# Design review: a minibinder for molybdenum cofactor cytidylyltransferase

The starting design is a 79-residue minibinder that lays its second and third helices and its C-terminal loop against a molybdenum cofactor cytidylyltransferase from Bacteroidota. Every structure and every change in binding described here is a computational prediction, unconfirmed by measurement.

Target sequence: MTKTGLVLLAAGASVRFGSPKQNLEFQGQTLLYHAVQAARHSGCAPVVVVLGAKADELRSQLNFPEITIVENPAWGEGMGASVRHGVHALLQTVPDLDSVLLMTCDQPFVSGKILQQLVAEKEKNLKKIIACAYQDTIGTPVLFDKQFFPDLTNLSGAQGAKKLLFKFSEEVGNIPFELGGFDIDTPTDYQTLQHYVARLTDDPDIASG

Starting binder sequence: MSVFDPLKDFDFTEEQKMAILDAFDEASMAFIKSVVKEFDNDKNITNKQGDKVYRGLFRFFKKERRDLEDALGVPIEEW

Predicted starting complex, target first:
Amino acid sequence: MTKTGLVLLAAGASVRFGSPKQNLEFQGQTLLYHAVQAARHSGCAPVVVVLGAKADELRSQLNFPEITIVENPAWGEGMGASVRHGVHALLQTVPDLDSVLLMTCDQPFVSGKILQQLVAEKEKNLKKIIACAYQDTIGTPVLFDKQFFPDLTNLSGAQGAKKLLFKFSEEVGNIPFELGGFDIDTPTDYQTLQHYVARLTDDPDIASG
Amino acid sequence: MSVFDPLKDFDFTEEQKMAILDAFDEASMAFIKSVVKEFDNDKNITNKQGDKVYRGLFRFFKKERRDLEDALGVPIEEW
């Protein structure tokens, strides 16, 4: 049975929001809540949540026995440090993991189902990195085979794991996930997306889908 | 190469950089909202067609914003 660990990246500072972006509510629940529930329903274990800025405010939402919290004191260096800390923590817990799934809390439509589909696609043993495809790009959530653990644990500073998709492009497969293109980085993104969702809720054909 | 690259020739203060980004964000949101309003008023546009355009515009403006941040020298964070 394939062993897949999961890293939820939630260390960002949220400078433009005045409070942790992870606490923004979307459809009645925080962004962190949505991401944690997706991770809990993914079938992945262990699950590590990497916190940084505002870790003390966010910890109370993570009281689940299957969730391990890792604080990244180097969160100011950028996302690469967070990935490195998360993957290190997974490997300290289960040294013989077969793969690692990376996700953020910025994509509120990520569910346990799409995470399970990434694992199922990897198990076909055709590609060693499985990303999501939305619009004209590929990105998170993304699953890396164990052969890439050295690359993930050696990430530095501002350069996150996305560059590995280009470096190892022949090893990258993807699955379609158009709603993954909705990511929240700014207050305007948040307001725009809330407007979009309210429109979907008013359309019975889309809402009941 | 971005249409914003000429902004690299300027020494903006942090306040100026944020003001420029705020203006971009307001214009982007206004544009998207206007397009959605037109789709809601046009019976010949299906909800799936409107949804596809909405997703495309959202991604387009996020990409342009990233290029603007780069031109202003604002740190860009990637996963």

Binder helix 2 runs along the target helix that carries T188, Q191, T192 and R199. Helix 3 sets Y54 and F58 against a patch formed by target F182, T192 and Y196, and points K62 into an acidic cluster, target D183, D185 and D189. The binder's terminal W79 lies among target V142, A161, K162 and L165. Each step mutates the current lead, meaning the best design so far. Residues belong to the binder unless marked as the target's.

1. Per the model, binding after M29->R moves neither up nor down relative to the starting design, which remains the lead. On helix 2, arginine rests against target T188 and Q191 as methionine does, and a backbone hydrogen bond to target Q191 appears. Its long aliphatic stem probably stands in for the methionine.

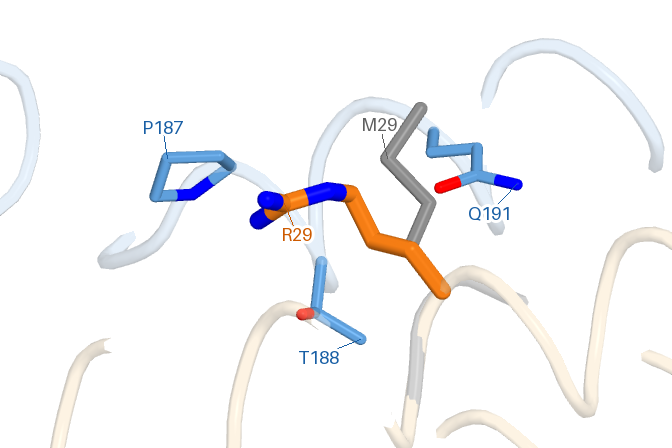
M29->R near target P187, T188 and Q191, with the old side chain gray, the new one orange and target residues blue. Only one of the repeated predictions is pictured each time, with dashes for its possible hydrogen bonds; the text counts only contacts that most of the models share.

2. With V36->Y, the predicted association with the target seems to hold, and the lead is unchanged. Valine on helix 2 only grazes target H195 and R199, whereas tyrosine lies against both. The added contact brings no clear benefit.

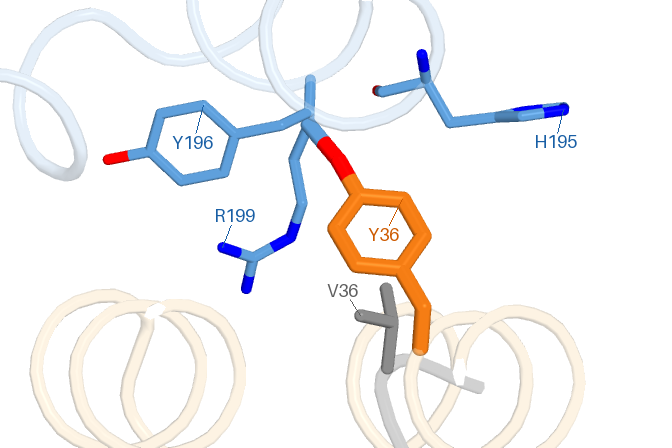
V36->Y beside target H195, Y196 and R199.

3. F39->M is predicted to render the binder far more potent at binding the target, and this becomes the current lead. Neither side chain at this helix 2 position keeps a contact with the target, so direct contacts do not explain the gain. Elsewhere, K33 and Y54 now meet target H195. The flexible methionine may let the helices settle differently.

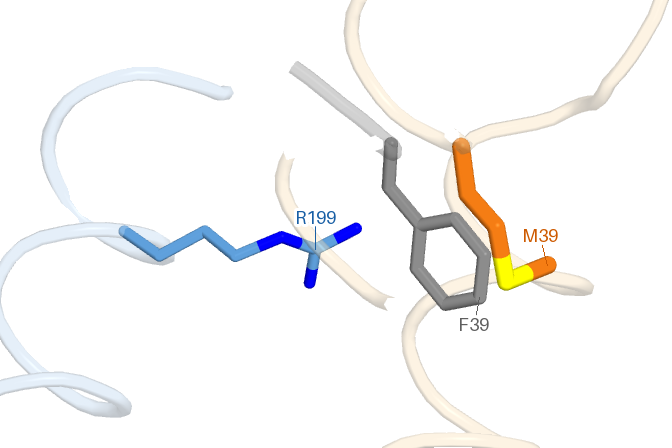
F39->M shown with target R199.

4. When you put V36->W and R66->V into the binder, predicted affinity falls, and neither is kept. Tryptophan trades valine's contact with target R199 for one with target H195. On helix 3, removing R66 relieves a like-charge approach to target K162 but leaves no lasting contact there. The hydrogen bonds from N47 to target D203 and from Y54 to the target Y196 backbone also go. The bulky indole may shift the fit, though either mutation could be responsible.

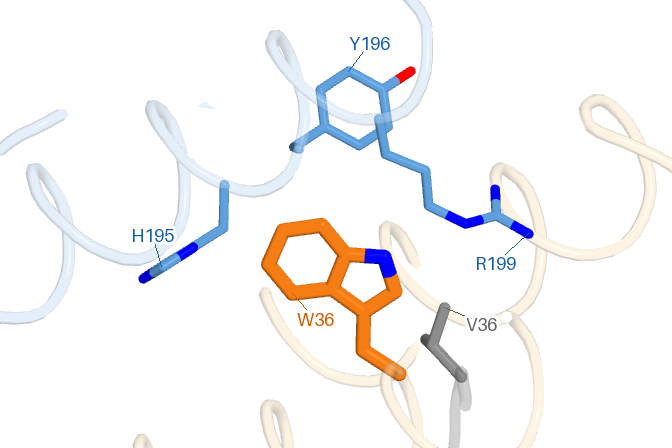
V36->W beside target H195, Y196 and R199.

5. With the current lead as the baseline, V36->Q plus N47->Y sharply lowers modelled affinity, and the pair is dropped. N47, early in helix 3, hydrogen-bonds to target D203 and touches target I206; tyrosine gives these up and merely brushes target L200. Glutamine at 36 makes little contact, and Y54 loses its hold on target H195. This end of the interface seems to loosen, with each mutation's share unresolved.

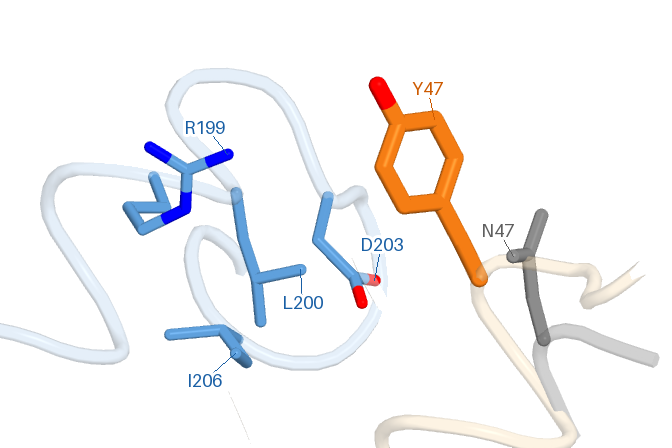
N47->Y with target R199, L200, D203 and I206.

6. The entry for R55->L with K62->N is a large predicted regression from the current lead, which stands. In the lead, these helix 3 residues are well engaged: R55 lies against target E178 and F182, and K62 forms salt bridges to target D183, D185 and D189. The variant cannot be placed reliably on the target, so its contacts are unknown. Losing the positive charge that faces the acidic cluster is a plausible cause.

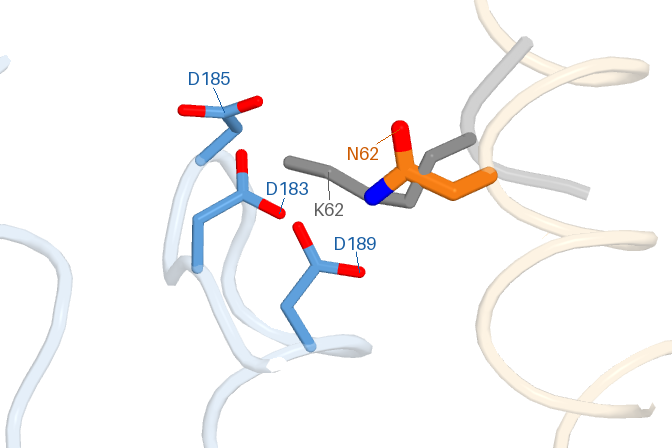
K62->N with target D183, D185 and D189.

7. Per the model, binding after D25->N and D40->Y moves downward, so the lead keeps both helix 2 aspartates. Asparagine preserves the contact with target T188. Tyrosine forfeits the salt bridge to target R199 and hardly reaches that residue or target I206. The lost charge pair is the likelier cost, although it is not tested alone.

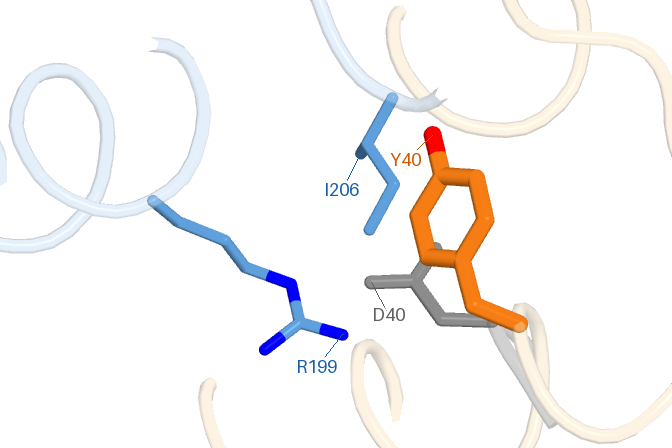
D40->Y near target R199 and I206.

8. With K62->N and E69->Q, the computed association seems to deteriorate severely, and both are set aside. The short, neutral asparagine makes none of lysine's salt bridges to the target's acidic cluster. Farther along helix 3, glutamine loses the salt bridge from E69 to target R16. Together they suggest that this region depends on complementary charge, which an amide cannot supply.

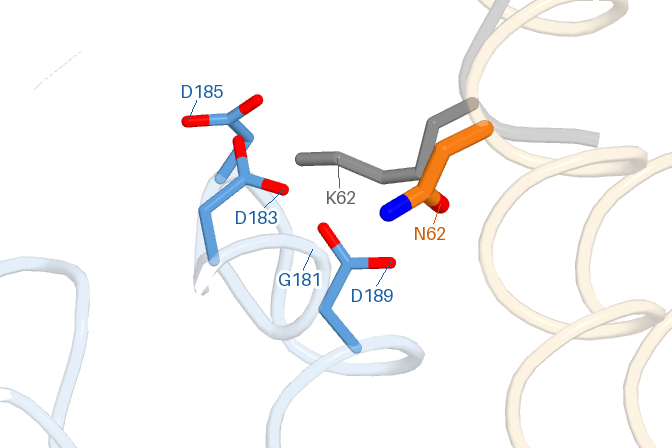
K62->N with target G181, D183, D185 and D189.

9. F58->D with R65->I is expected to render the binder far less potent at binding, and the lead stays. F58 in helix 3 sits against target G181, F182, D189 and T192, while R65 lies near the like charge of target R16. No dependable bound arrangement emerges for the variant. A reasonable inference is that aspartate both removes a broad nonpolar face and brings negative charge close to target D189.

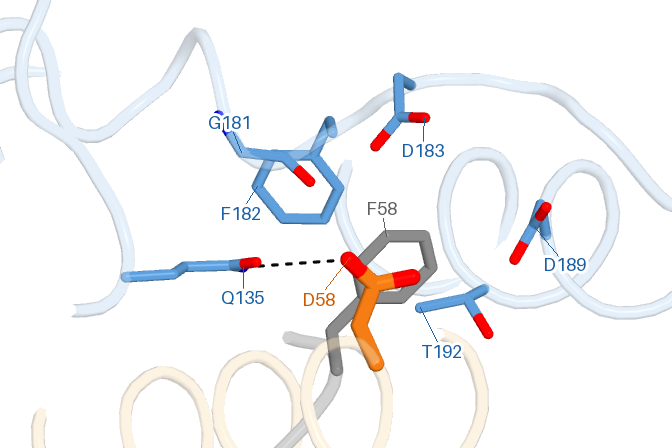
F58->D with target G181, F182, D189 and T192.

10. When you put I32->V into the binder, predicted affinity rises, and the mutation is carried forward. Isoleucine on helix 2 scarcely meets target T192, yet the smaller valine settles against it. S28 gains contact with target T188 and M29 with target P187, while D25, K33 and V36 lose contacts. Trimming the side chain may let this part of the helix sit closer.

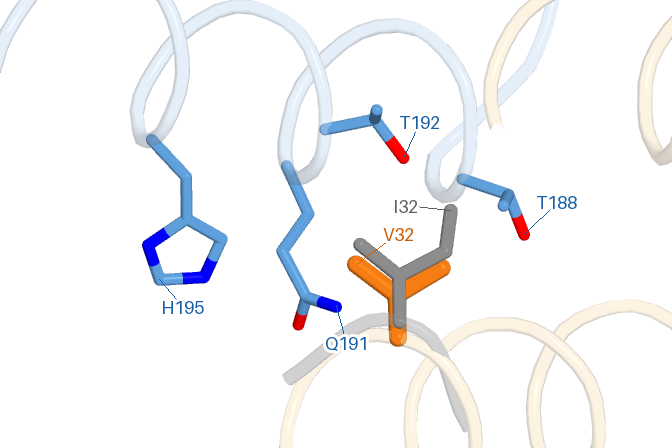
I32->V with target T188, Q191, T192 and H195.

11. With the current lead as the baseline, R55->M plus F58->T greatly lowers predicted affinity, and neither is retained. Methionine still touches target F182 but lacks arginine's hydrogen bond to target Y196. Threonine loses the ring's close fit against target F182, D189 and T192. As in step 9, a small polar residue seems a poor substitute at 58, though the change at 55 may contribute.

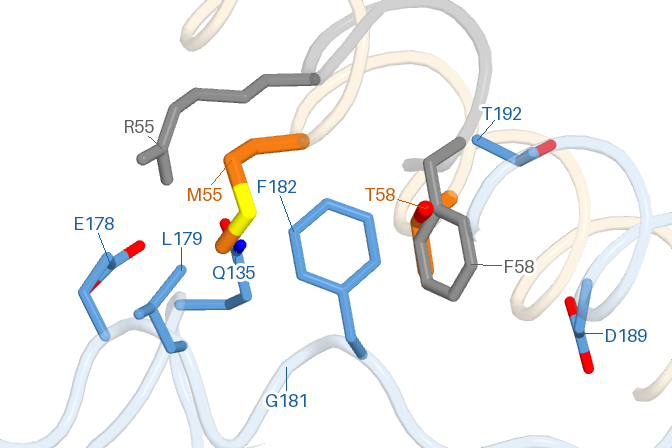
R55->M and F58->T with target E178, F182, D189 and T192.

12. The entry for L21->Q with Y54->L is a predicted improvement, and it becomes the current lead. Position 21 on helix 2 has no stable target contact before or after. On helix 3, leucine meets target H195, Y196 and R199 just as tyrosine does, so an aromatic ring appears unnecessary. S28 gains a hydrogen bond to target T188, and D40 pairs with target R199 again. A subtle reseating may be the reason, but neither mutation can take sole credit.

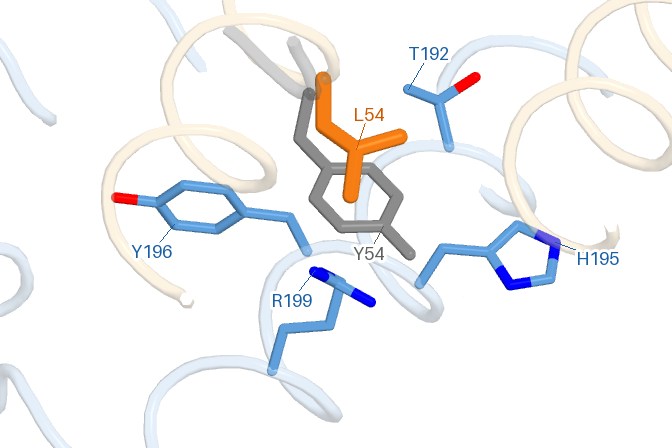
Y54->L with target T192, H195, Y196 and R199.

13. Per the model, binding after F58->V and W79->N moves steeply downward, and the lead is unchanged. Valine keeps contact with target F182 and T192 but loses target D189. The terminal tryptophan fills a largely hydrophobic pocket that includes target L102, V142, F144 and L165. Asparagine leaves it for target A11, G12 and M79. Emptying the pocket is probably costly, alongside any penalty for shrinking 58.

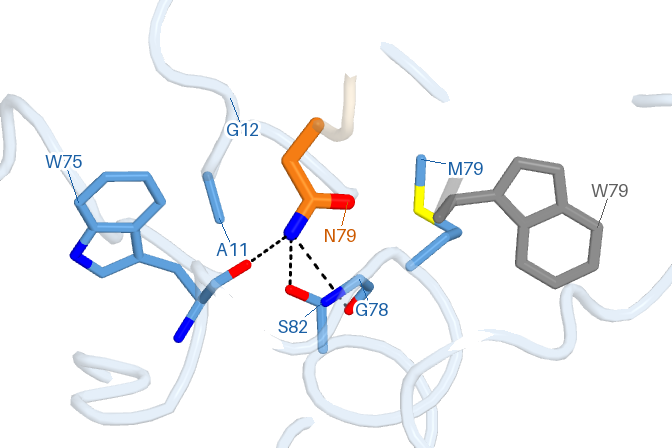
W79->N with target A11, G12 and M79.

14. With M29->N and N47->H, the modelled association seems to deteriorate markedly, and the pair is not kept. Methionine spans target P187, T188 and Q191, while asparagine reaches only the last. Histidine actually adds contact, touching target D202 and D203 and hydrogen-bonding to the backbone of the former, where the lead's asparagine is only loosely engaged. Given the tolerated arginine in step 1, length may matter at 29, but a cost from histidine cannot be excluded.

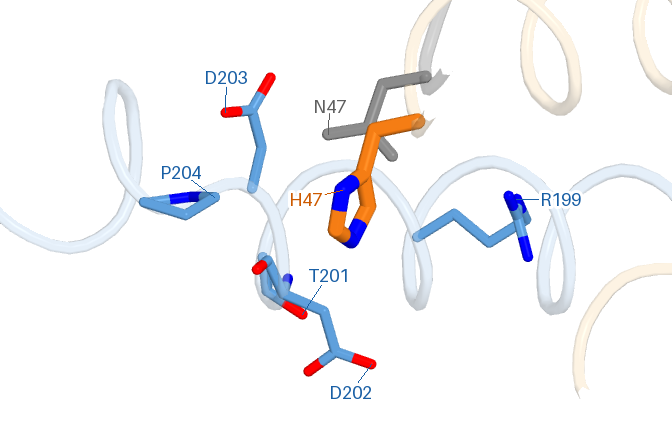
N47->H with target R199, D202 and D203.

15. E77->K is predicted to render the binder neither more nor less potent at binding, so the lead keeps glutamate. Neither residue at this loop position holds a contact with the target, which probably explains why reversing the charge matters so little.

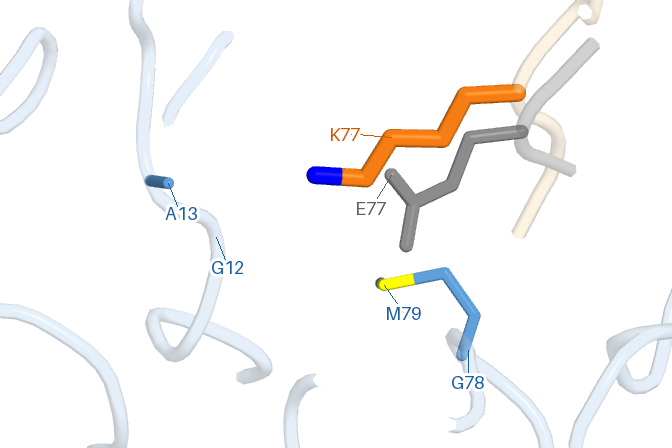
E77->K with target G12, A13, G78 and M79.

16. When you put K33->D and R65->S into the binder, computed affinity rises, and both pass into the lead. On helix 2, aspartate hydrogen-bonds to target Q191 and H195, which lysine only skims. On helix 3, serine gives up most contact with target T186 but removes a positive charge beside target R16. R66 also gains a salt bridge to target D185. Better polar pairing and less repulsion could each contribute.

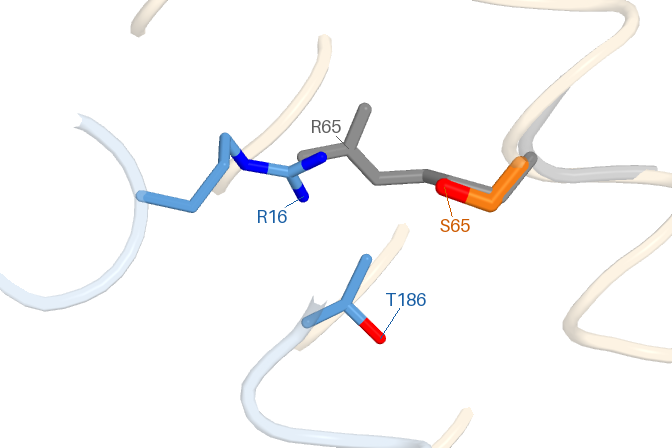
R65->S near target R16 and T186.

17. With the current lead as the baseline, K62->Y plus E78->Q lowers predicted affinity, and both are dropped. Tyrosine hydrogen-bonds to target D183 and D185 but cannot reproduce lysine's salt bridges. Loop residue 78 stays at the fringe of the interface, near target K162, in either form. The result agrees with steps 6 and 8 in suggesting that the acidic cluster prefers a cation.

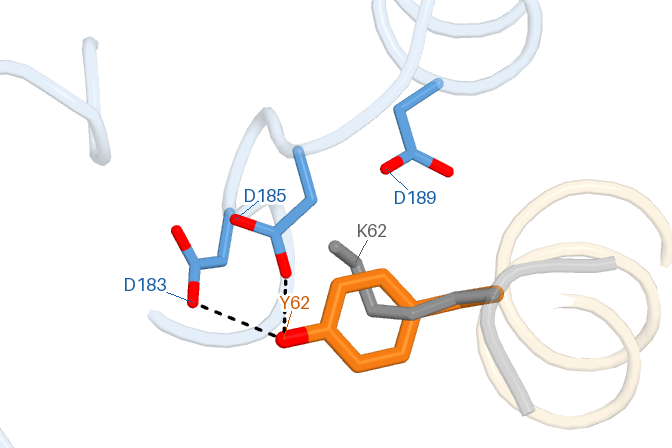
K62->Y with target D183, D185 and D189.

18. The entry for Q21->L with D51->L is a predicted improvement, and both are kept. Position 21 returns to its starting leucine and touches target R16, as the lead's glutamine does. On helix 3, leucine at 51 exchanges a hydrogen bond to target Y196 for broader contact with target Y196, R199, L200 and I206. Covering this largely nonpolar patch is the likelier source of the gain, though the mutations are not separated.

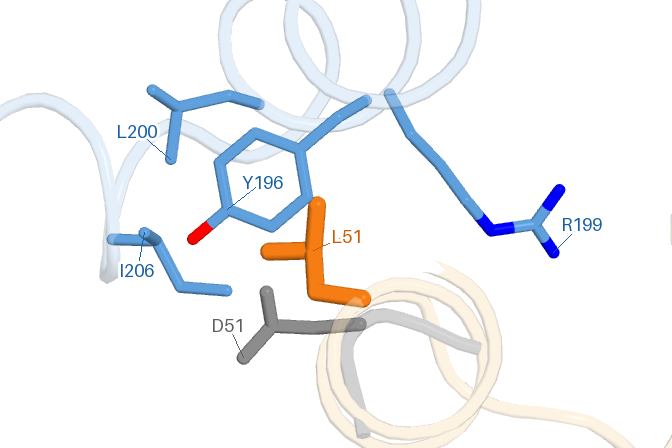
D51->L with target Y196, R199, L200 and I206.

The lead after step 18 is the best design overall and is predicted to bind far better than the start. It carries I32->V, K33->D, F39->M, D51->L, Y54->L and R65->S.

Final binder sequence: MSVFDPLKDFDFTEEQKMAILDAFDEASMAFVDSVVKEMDNDKNITNKQGLKVLRGLFRFFKKESRDLEDALGVPIEEW

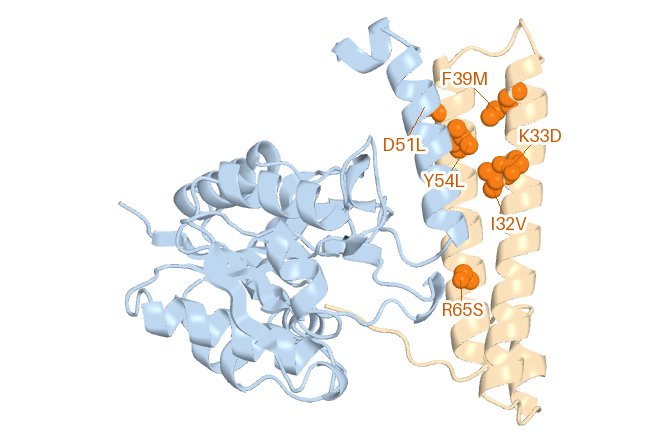
The final complex, with the target pale blue, the binder pale orange and side chains that differ from the start as orange spheres.

For this target, the predictions favor nonpolar anchors flanked by matched charges. The apparent anchors are F58 against target F182 and T192, and W79 in the pocket around target V142, F144 and L165. Leucines at 51 and 54 suit the surface around target Y196. The favored charges are a cation at 62 for target D183, D185 and D189, and acids at 40 and 69 for target R199 and R16, respectively. A small neutral residue suits 65. Most of these preferences are inferred from paired mutations.

On helix 2, the predictions favor a long side chain at 29, a compact valine at 32, a hydrogen-bonding aspartate at 33 and methionine at 39, even though the last has no direct contact. Only the gains at 32 and 39 are isolated by single mutations. Tyrosine at 36 and lysine at 77 are tolerated without benefit. The predictions argue against small or polar residues at 58 and 79 and neutral ones at 62. They also favor leaving N47 and R55 alone, since every paired variant that replaces either fares far worse.